Antibody variants against a Nocardiopsis HEPN domain protein

The binder covered a helical surface of the SAV-6107-like HEPN domain-containing protein from Nocardiopsis, where glycines, alanines and a few larger hydrophobic residues lay among charged side chains. It was an antibody Fv with a heavy chain (HC) and a light chain (LC), each numbered sequentially. Nothing here was measured: the structures were predicted, and every binding outcome was inferred from them.

Target sequence: MTAHHARPERPGRHAQLADMEDQLAGTLRTLVRAFAAHGIHLGAPEARSDVDVFRWQALVWRAADKVAEAHTADGRWWVTVVLQAAAREWVSAATQYTAYSRSGAPWCVRDFAAHAGQVGVMLGRWEARVGPTPEYVV

Starting design: VH: EVQLVQSGAEVKKPGESLRISCKGSGYTFTDYWITWVRQMPGKGLEWMGRIYPDDSDTNYSPSFQGHVTISADKSISTAYLQWSSLKASDTAMYYCARNLNMGILALGYWGQGTLVTVSS VL: DIQMTQSPSSLSASVGDRVTITCRASQSVFTFLNWYQQKPGKAPKLLIYAASNLESGVPSRFSGSGSGTDFTLTISSLQPEDFATYYCQQSQFSKPSTFGQGTKVEIK

Folding the sequences together gives this model.
């Protein structure tokens, strides 16, 4: 082989878990702001990779139920269906994080990556349905 | 319509200070990251850093940490890139950009660029 | 710290060719990988985000794939307007972002 490329590093389990925690915390911040737009206030998540994944998994799961129920009666369920989907993807990513912490199995990292990426995609679809935040002008 | 409008071209001498600006409109300025990107003449794109205007959470590239200051004034929906002492090697095009949406850090919206020329 | 290496640095191809550009990260970036197109004198334009998601208004001949460290941008049938330089970028929360060095695509 004559390839002149750097081989990817394989981080240890601890370093990989830290990276996964960073992504969960970052996507959680944006998800919490989206829930607040529907009157569901979950508080501010931890700013760093020290987020309590177990506690937030439960809070986010319940928030997804609340947002779906809020619009069933008024026929506007479609406004929140993609936000609910984003929340479920976050919970799925958190589940893969926990599975990886227990097993070290590399497919947990792959599955985490798929779910974590989908949180942002679904939030983008939610944002398109509710429109951009109004412009603040003088 | 989301717009990022940057301040005009600058011609400066080494050692001078400079602050260039990026004004966001058509969206809630505090809900999105603003990123600064450098492109030296004939070269590729370099990520310099980003700021979340709501709380001024700022991330710098190690290559630019300590060499530039990124800041924002959310009252006028404006982000800034600032040098305390310019060098000739700071001659470049500087772009600001906003992430695509709240959940995606990809740079979906770009300013028109500010050309900074530093020469004696 | 995360280095993004694109291959090739430049290429020439004919209209209608399938073009493949690769991007390798020095460590896993999960699916947080974006692709941009830049034409001379213009700001970059987002093509693909989160590895494989096509941005609105981007022609379907563009596609992205990959996860972890190895990513690919494909143009299924190169058009004259695709003459440009292409950049990959990793963009993760809590970490500095990085661009690849760019791939210049020239049309014969």
């Amino acid at each position: 082989m004559t390839a002149h490329h750097a081989r990817p590093e394989r981080p240890g389990r601890h370093a990989q878990l830290a990276d996964m925690e960073d992504q969960l915390a970052g996507t959680l911040r944006t998800l919490v702001r989206a829930f607040a737009a529907h009157g569901i206030h979950l508080g501010a998540p931890e700013a760093r990779s020290d987020v309590d994944v177990f506690r937030w998994q439960a809070l986010v799961w319940r928030a997804a139920d609340k947002v779906a129920e809020a619009h069933t009666a008024d026929g506007r369920w479609w406004v929140t269906v993609v936000l609910q989907a984003a929340a479920r993807e976050w919970v799925s990513a958190a589940t893969q994080y926990t599975a990886y912490s227990r097993s070290g199995a590399p497919w947990c990292v792959r599955d985490f990556a798929a779910h974590a990426g989908q949180v942002g995609v679904m939030l983008g679809r939610w944002e398109a349905r509710v429109g951009p935040t109004p412009e603040y002008v003088v | 319509e989301v717009q990022l409008v940057q301040s005009g071209a600058e011609v400066k001498k080494p050692g001078e200070s400079l602050r260039i600006s990026c004004k966001g409109s058509g969206y809630t300025f505090t809900d999105y990251w603003i990123t600064w990107v450098r492109q030296m003449p004939g070269k590729g794109l370099e990520w310099m850093g980003r700021i979340y205007p709501d709380d001024s959470d700022t991330n710098y590239s190690p290559s630019f940490q300590g060499h530039v200051t990124i800041s924002a004034d959310k009252s006028i929906s404006t982000a800034y890139l600032q040098w305390s002492s310019l060098k000739a090697s700071d001659t470049a095009m500087y772009y600001c950009a906003r992430n695509l949406n709240m959940g995606i850090l990809a740079l979906g919206y770009w300013g028109q660029g500010t050309l900074v020329t530093v020469s004696s | 710290d995360i280095q993004m290496t694109q291959s090739p640095s430049s290429l020439s191809a004919s209209v209608g060719d399938r073009v493949t550009i690769t991007c390798r990260a020095s460590q896993s970036v999960f699916t947080f990988l974006n692709w941009y197109q830049q034409k001379p004198g213009k700001a970059p334009k987002l093509l693909i985000y989160a590895a494989s998601n096509l941005e609105s208004g981007v022609p379907s001949r563009f596609s992205g794939s990959g996860s972890g460290t190895d990513f690919t941008l494909t143009i299924s049938s190169l058009q004259p307007e695709d003459f440009a330089t292409y950049y990959c970028q990793q963009s993760q929360f809590s970490k500095p972002s990085t661009f690849g060095q760019g791939t210049k695509v020239e049309i014969k």

Each step was compared with the parent sequence, the best design up to that point.

Step 1. LC F30Y and LC Q92F were made together. LC Phe30 had rested against target Asp19, Met20, Gln23, Val109, Phe112 and Ala113, and LC Gln92 against Gln23. Put simply, the pair was predicted to make the binder stick far less tightly. The variant could not be placed reliably on the target. A hydroxyl may have suited the largely hydrophobic patch poorly, but either change could have been responsible.

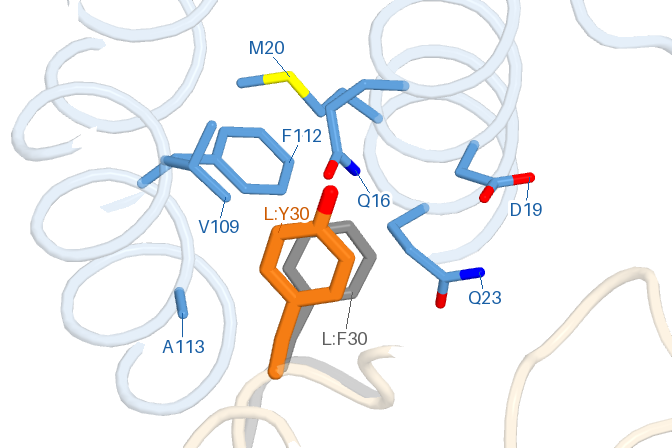
LC F30Y, overlaid on the parent's pose near target Met20, Val109 and Phe112, with the old side chain gray, the new one orange and target residues blue. Throughout, dashed lines are the polar contacts of just the one model drawn; some don't hold up in repeat predictions, and the text doesn't count them.

Step 2. LC F93R replaced a CDR-L3 ring that lay on target Gly26 and Thr27, while its backbone hydrogen-bonded to Gln23. Predicted affinity after the change: reduced. No dependable binding geometry emerged. A positive charge may have been unwelcome on this uncharged patch, with target Arg29 nearby.

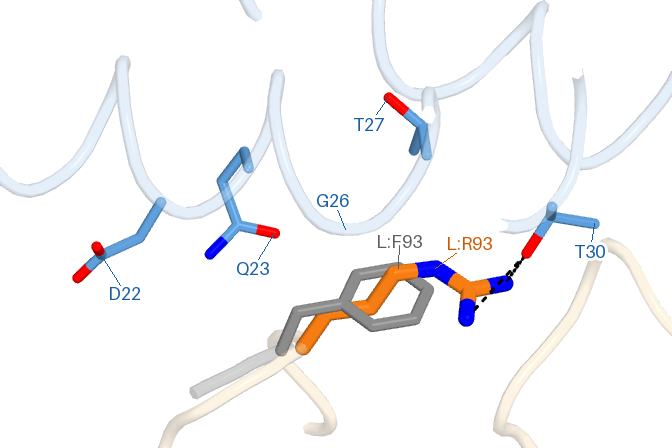
LC F93R beside target Gln23, Gly26 and Thr27.

Step 3. LC F93K replaced the same ring, alongside HC T28S at a position with no consistent target contact. Model output for the pair: greatly impaired binding. The placement was again uncertain. This fitted a dislike of positive charge at LC 93, although the HC change was not tested separately.

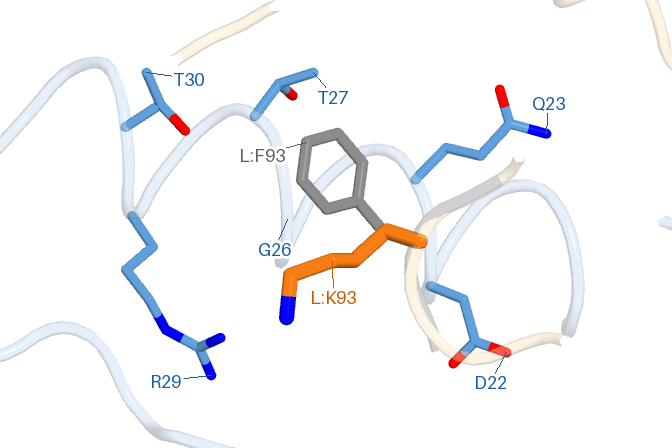
LC F93K beside target Gln23, Gly26, Thr27 and Arg29.

Step 4. LC F93Q exchanged the ring on Gly26 and Thr27 for a neutral amide, and HC T30I altered a residue without lasting target contact. Given these changes, the model expected improved binding, and both entered the parent sequence. LC Gln93 kept the backbone hydrogen bond and leaned on target Gln23 and Gly26, while HC Ile30 made no regular contact. An uncharged polar group may have suited the site, but the credit could not be divided.

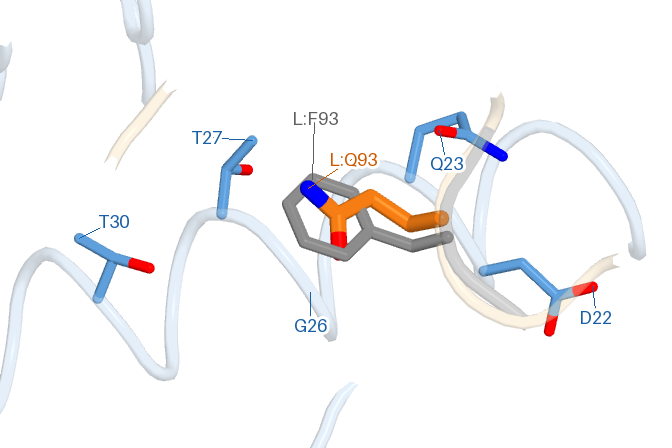
LC F93Q beside target Gln23, Gly26 and Thr27.

Step 5. LC N53I and LC Q93S came next. LC Asn53 had only grazed target Val121, and LC Gln93 had lain against Gln23 and Gly26. The binder was predicted to stick far less tightly, and its position became uncertain. Serine may have been too short to cover the helix, or isoleucine may have disturbed CDR-L2.

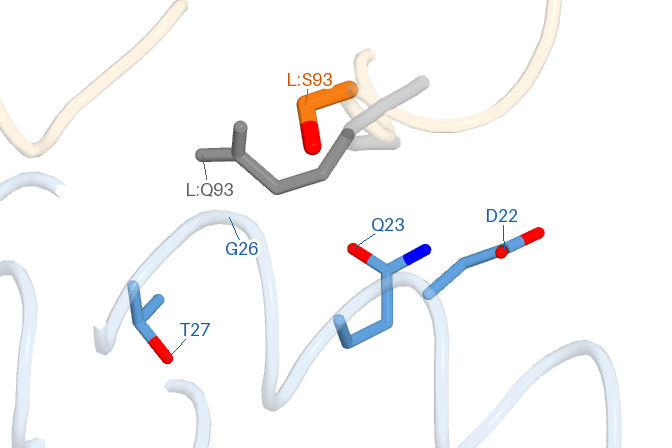
LC Q93S, overlaid on the parent's pose near target Gln23 and Gly26.

Step 6. HC N101Y enlarged a CDR-H3 residue that sat against target Gly124. Computed affinity after the change: essentially unchanged, so the parent sequence stayed. The tyrosine touched Gly124 and also reached Glu127 and Ala128. There was apparently room for a ring, but the wider contact brought no clear benefit.

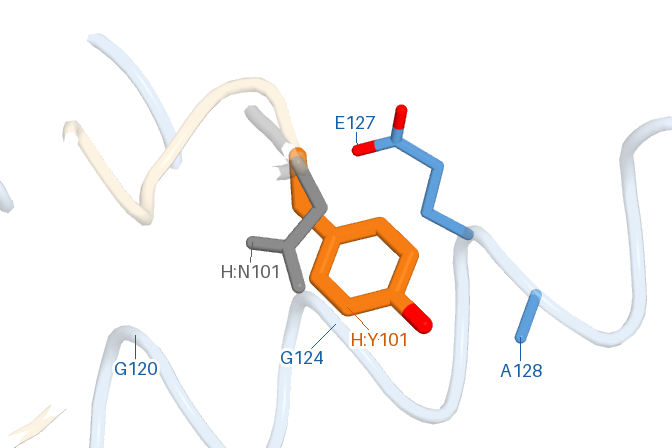
HC N101Y beside target Gly124, Glu127 and Ala128.

Step 7. LC T31N replaced a threonine that nestled against target Ala113 and hydrogen-bonded to its backbone. Model output for the change: severely impaired binding. No trustworthy arrangement of the complex was found. Asparagine can also form hydrogen bonds, but its longer reach probably failed to reproduce the close fit of the threonine hydroxyl.

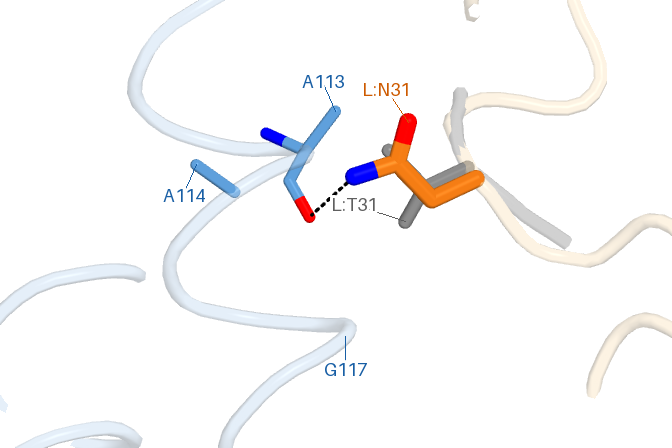
LC T31N beside target Ala113, Ala114 and Gly117.

Step 8. LC Q93Y put a ring where glutamine had touched target Gln23 and Gly26. Given this change, the model expected better binding, and it joined the parent sequence. LC Tyr93 retained those contacts and the backbone hydrogen bond, and extended to Thr27. HC Met102 also came against target Arg33. The flat ring plausibly covered the surface left open by glycine while still offering a polar tip.

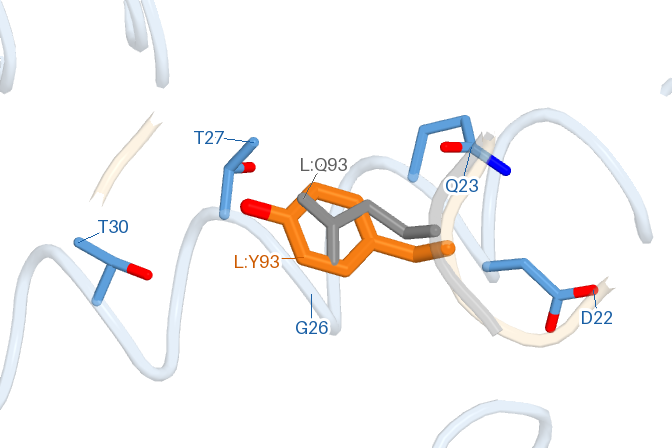
LC Q93Y beside target Gln23, Gly26 and Thr27.

Step 9. LC T31L removed the hydroxyl that bonded to the backbone of target Ala113. Put simply, the binder was predicted to hold on far less tightly. The model could not settle where it sat. Leucine is bulkier and cannot make that side-chain bond; together with asparagine, it suggested a need for a compact hydrogen-bond donor.

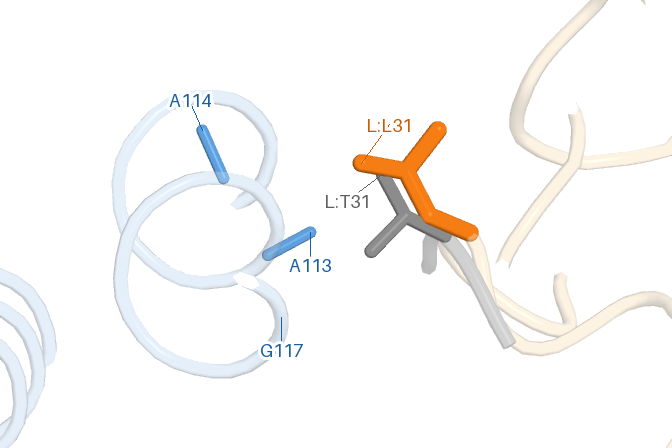
LC T31L beside target Ala113, Ala114 and Gly117.

Step 10. HC Y52S and LC F30Q removed two rings. HC Tyr52 had lain against target Arg33 and hydrogen-bonded to it, while LC Phe30 had touched Gln16, Asp19, Met20, Gln23, Val109, Phe112 and Ala113. Predicted affinity after the pair: sharply reduced. The binding geometry was unreliable. Serine probably fell short of Arg33, and glutamine would offer little hydrophobic packing, but the two effects were not separated.

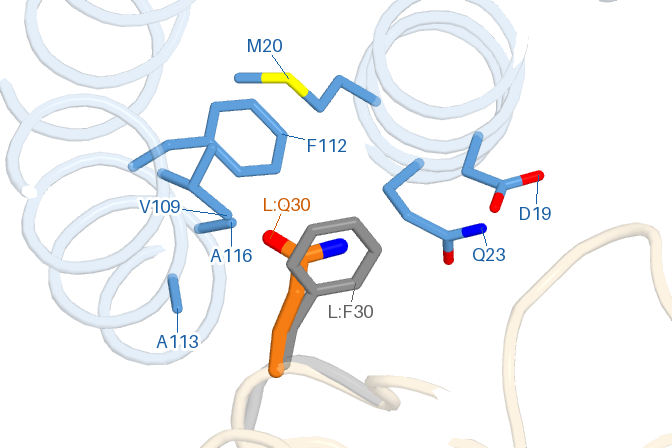
LC F30Q, overlaid on the parent's pose near target Met20, Val109, Phe112 and Ala113.

Step 11. HC I104N replaced a hydrophobic CDR-H3 side chain that rested on target Gly120. Model output for the change: improved binding, so it was carried into the parent sequence. HC Asn104 hydrogen-bonded to the backbone of Gly120. Glycine leaves its backbone accessible, and an amide probably made better use of that than isoleucine had.

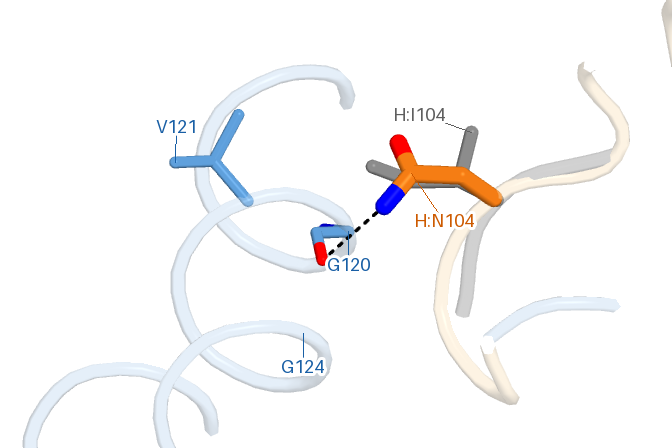
HC I104N beside target Gly120, Val121 and Gly124.

Step 12. HC T28V was combined with LC F32T. HC Thr28 had no persistent contact, whereas LC Phe32 lay against target Gln23 and Ala116. Given the pair, the model expected much weaker binding. HC Val28 did not engage the target, and LC Thr32 only brushed Gln23. LC Phe30 and LC Gln92 lost contact with Gln23, and LC Thr31 lost its bond to Ala113, although LC Ser94 gained hydrogen bonds to Asp22. The ring had probably braced its neighbors, though its removal was not tested alone.

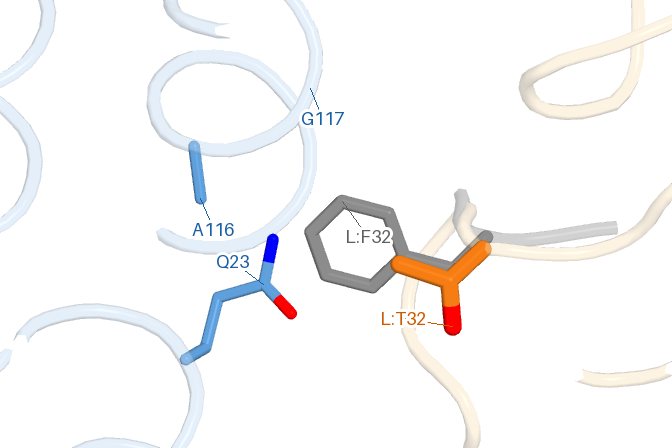
LC F32T beside target Gln23, Ala116 and Gly117.

Step 13. LC Y93F took the hydroxyl off the ring covering target Gln23, Gly26 and Thr27. The binder was predicted to stick less tightly. Phenylalanine kept the same contacts, including the backbone hydrogen bond, and HC Tyr52 gained packing against target Arg33. The contacts did not explain the decline, though it agreed with a preference for a neutral polar tip.

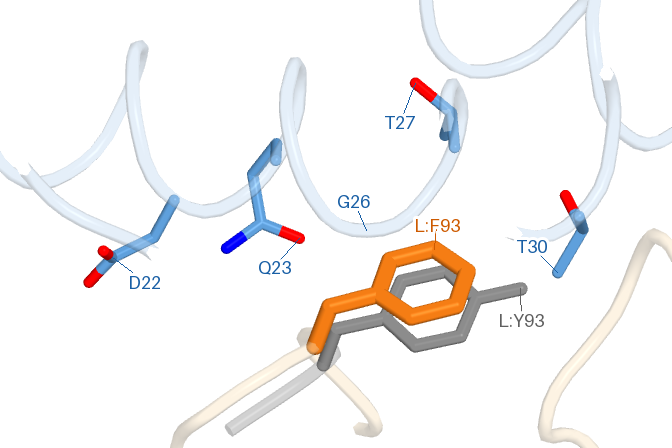
LC Y93F beside target Gln23, Gly26 and Thr27.

Step 14. HC G103S and HC N104Q enlarged adjacent residues. HC Gly103 had skimmed target Thr30, Gly120 and Leu123, and HC Asn104 had bonded to the Gly120 backbone. Predicted affinity after the pair: greatly reduced. HC Ser103 pressed against all three target residues, and both new residues hydrogen-bonded to the Gly120 backbone. These contacts did not account for the loss; crowding or loop strain was possible.

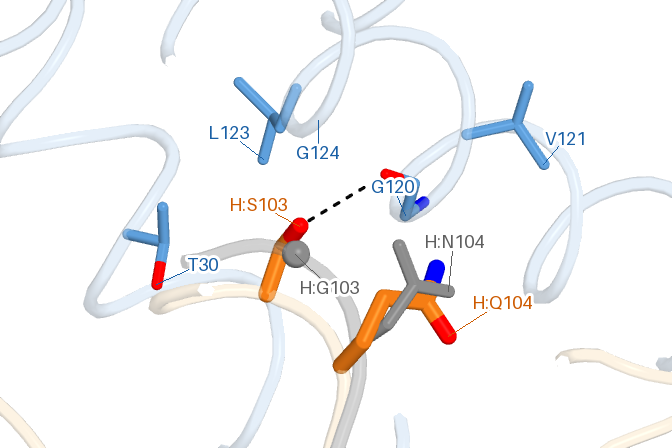
HC G103S and HC N104Q beside target Thr30, Gly120 and Leu123.

The best design overall came from step 11 and differed from the start by HC T30I, HC I104N and LC F93Y. It was predicted to bind far better than the starting design, with a confidently modelled interface.

Final design: VH: EVQLVQSGAEVKKPGESLRISCKGSGYTFIDYWITWVRQMPGKGLEWMGRIYPDDSDTNYSPSFQGHVTISADKSISTAYLQWSSLKASDTAMYYCARNLNMGNLALGYWGQGTLVTVSS VL: DIQMTQSPSSLSASVGDRVTITCRASQSVFTFLNWYQQKPGKAPKLLIYAASNLESGVPSRFSGSGSGTDFTLTISSLQPEDFATYYCQQSQYSKPSTFGQGTKVEIK

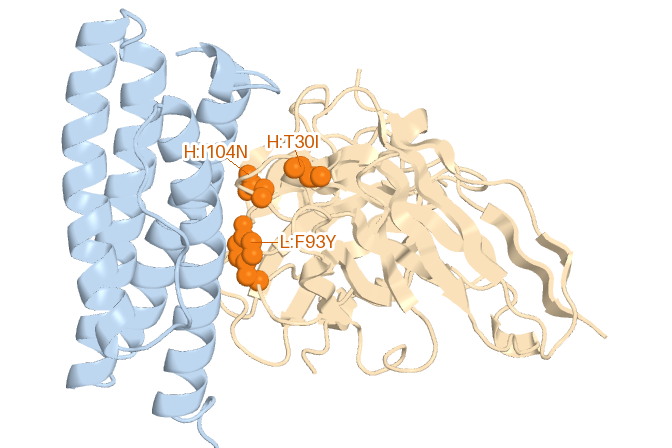
The final complex, with the target pale blue, the binder pale orange and side chains differing from the start as orange spheres.

Against this target, the predictions favored a hydrophobic ring at LC 30 over target Met20, Val109 and Phe112, another at LC 32 over Gln23 and Ala116, and threonine at LC 31 for the Ala113 backbone. The rings were replaced only in paired changes, so their individual importance was less certain. At LC 93, tyrosine was preferred over Gly26 and Thr27, and at HC 104, asparagine for the Gly120 backbone. HC 101 tolerated asparagine or tyrosine.

Charged target residues had complementary partners in the final model: Asp19 met LC Lys95, Arg33 met HC Asp31 and HC Tyr52, and Glu127 met HC Tyr32 and the HC Met102 backbone. The predictions argued against positive charge at LC 93, larger side chains at LC 31, shrinking the interface rings, and enlarging HC 103 and 104 together.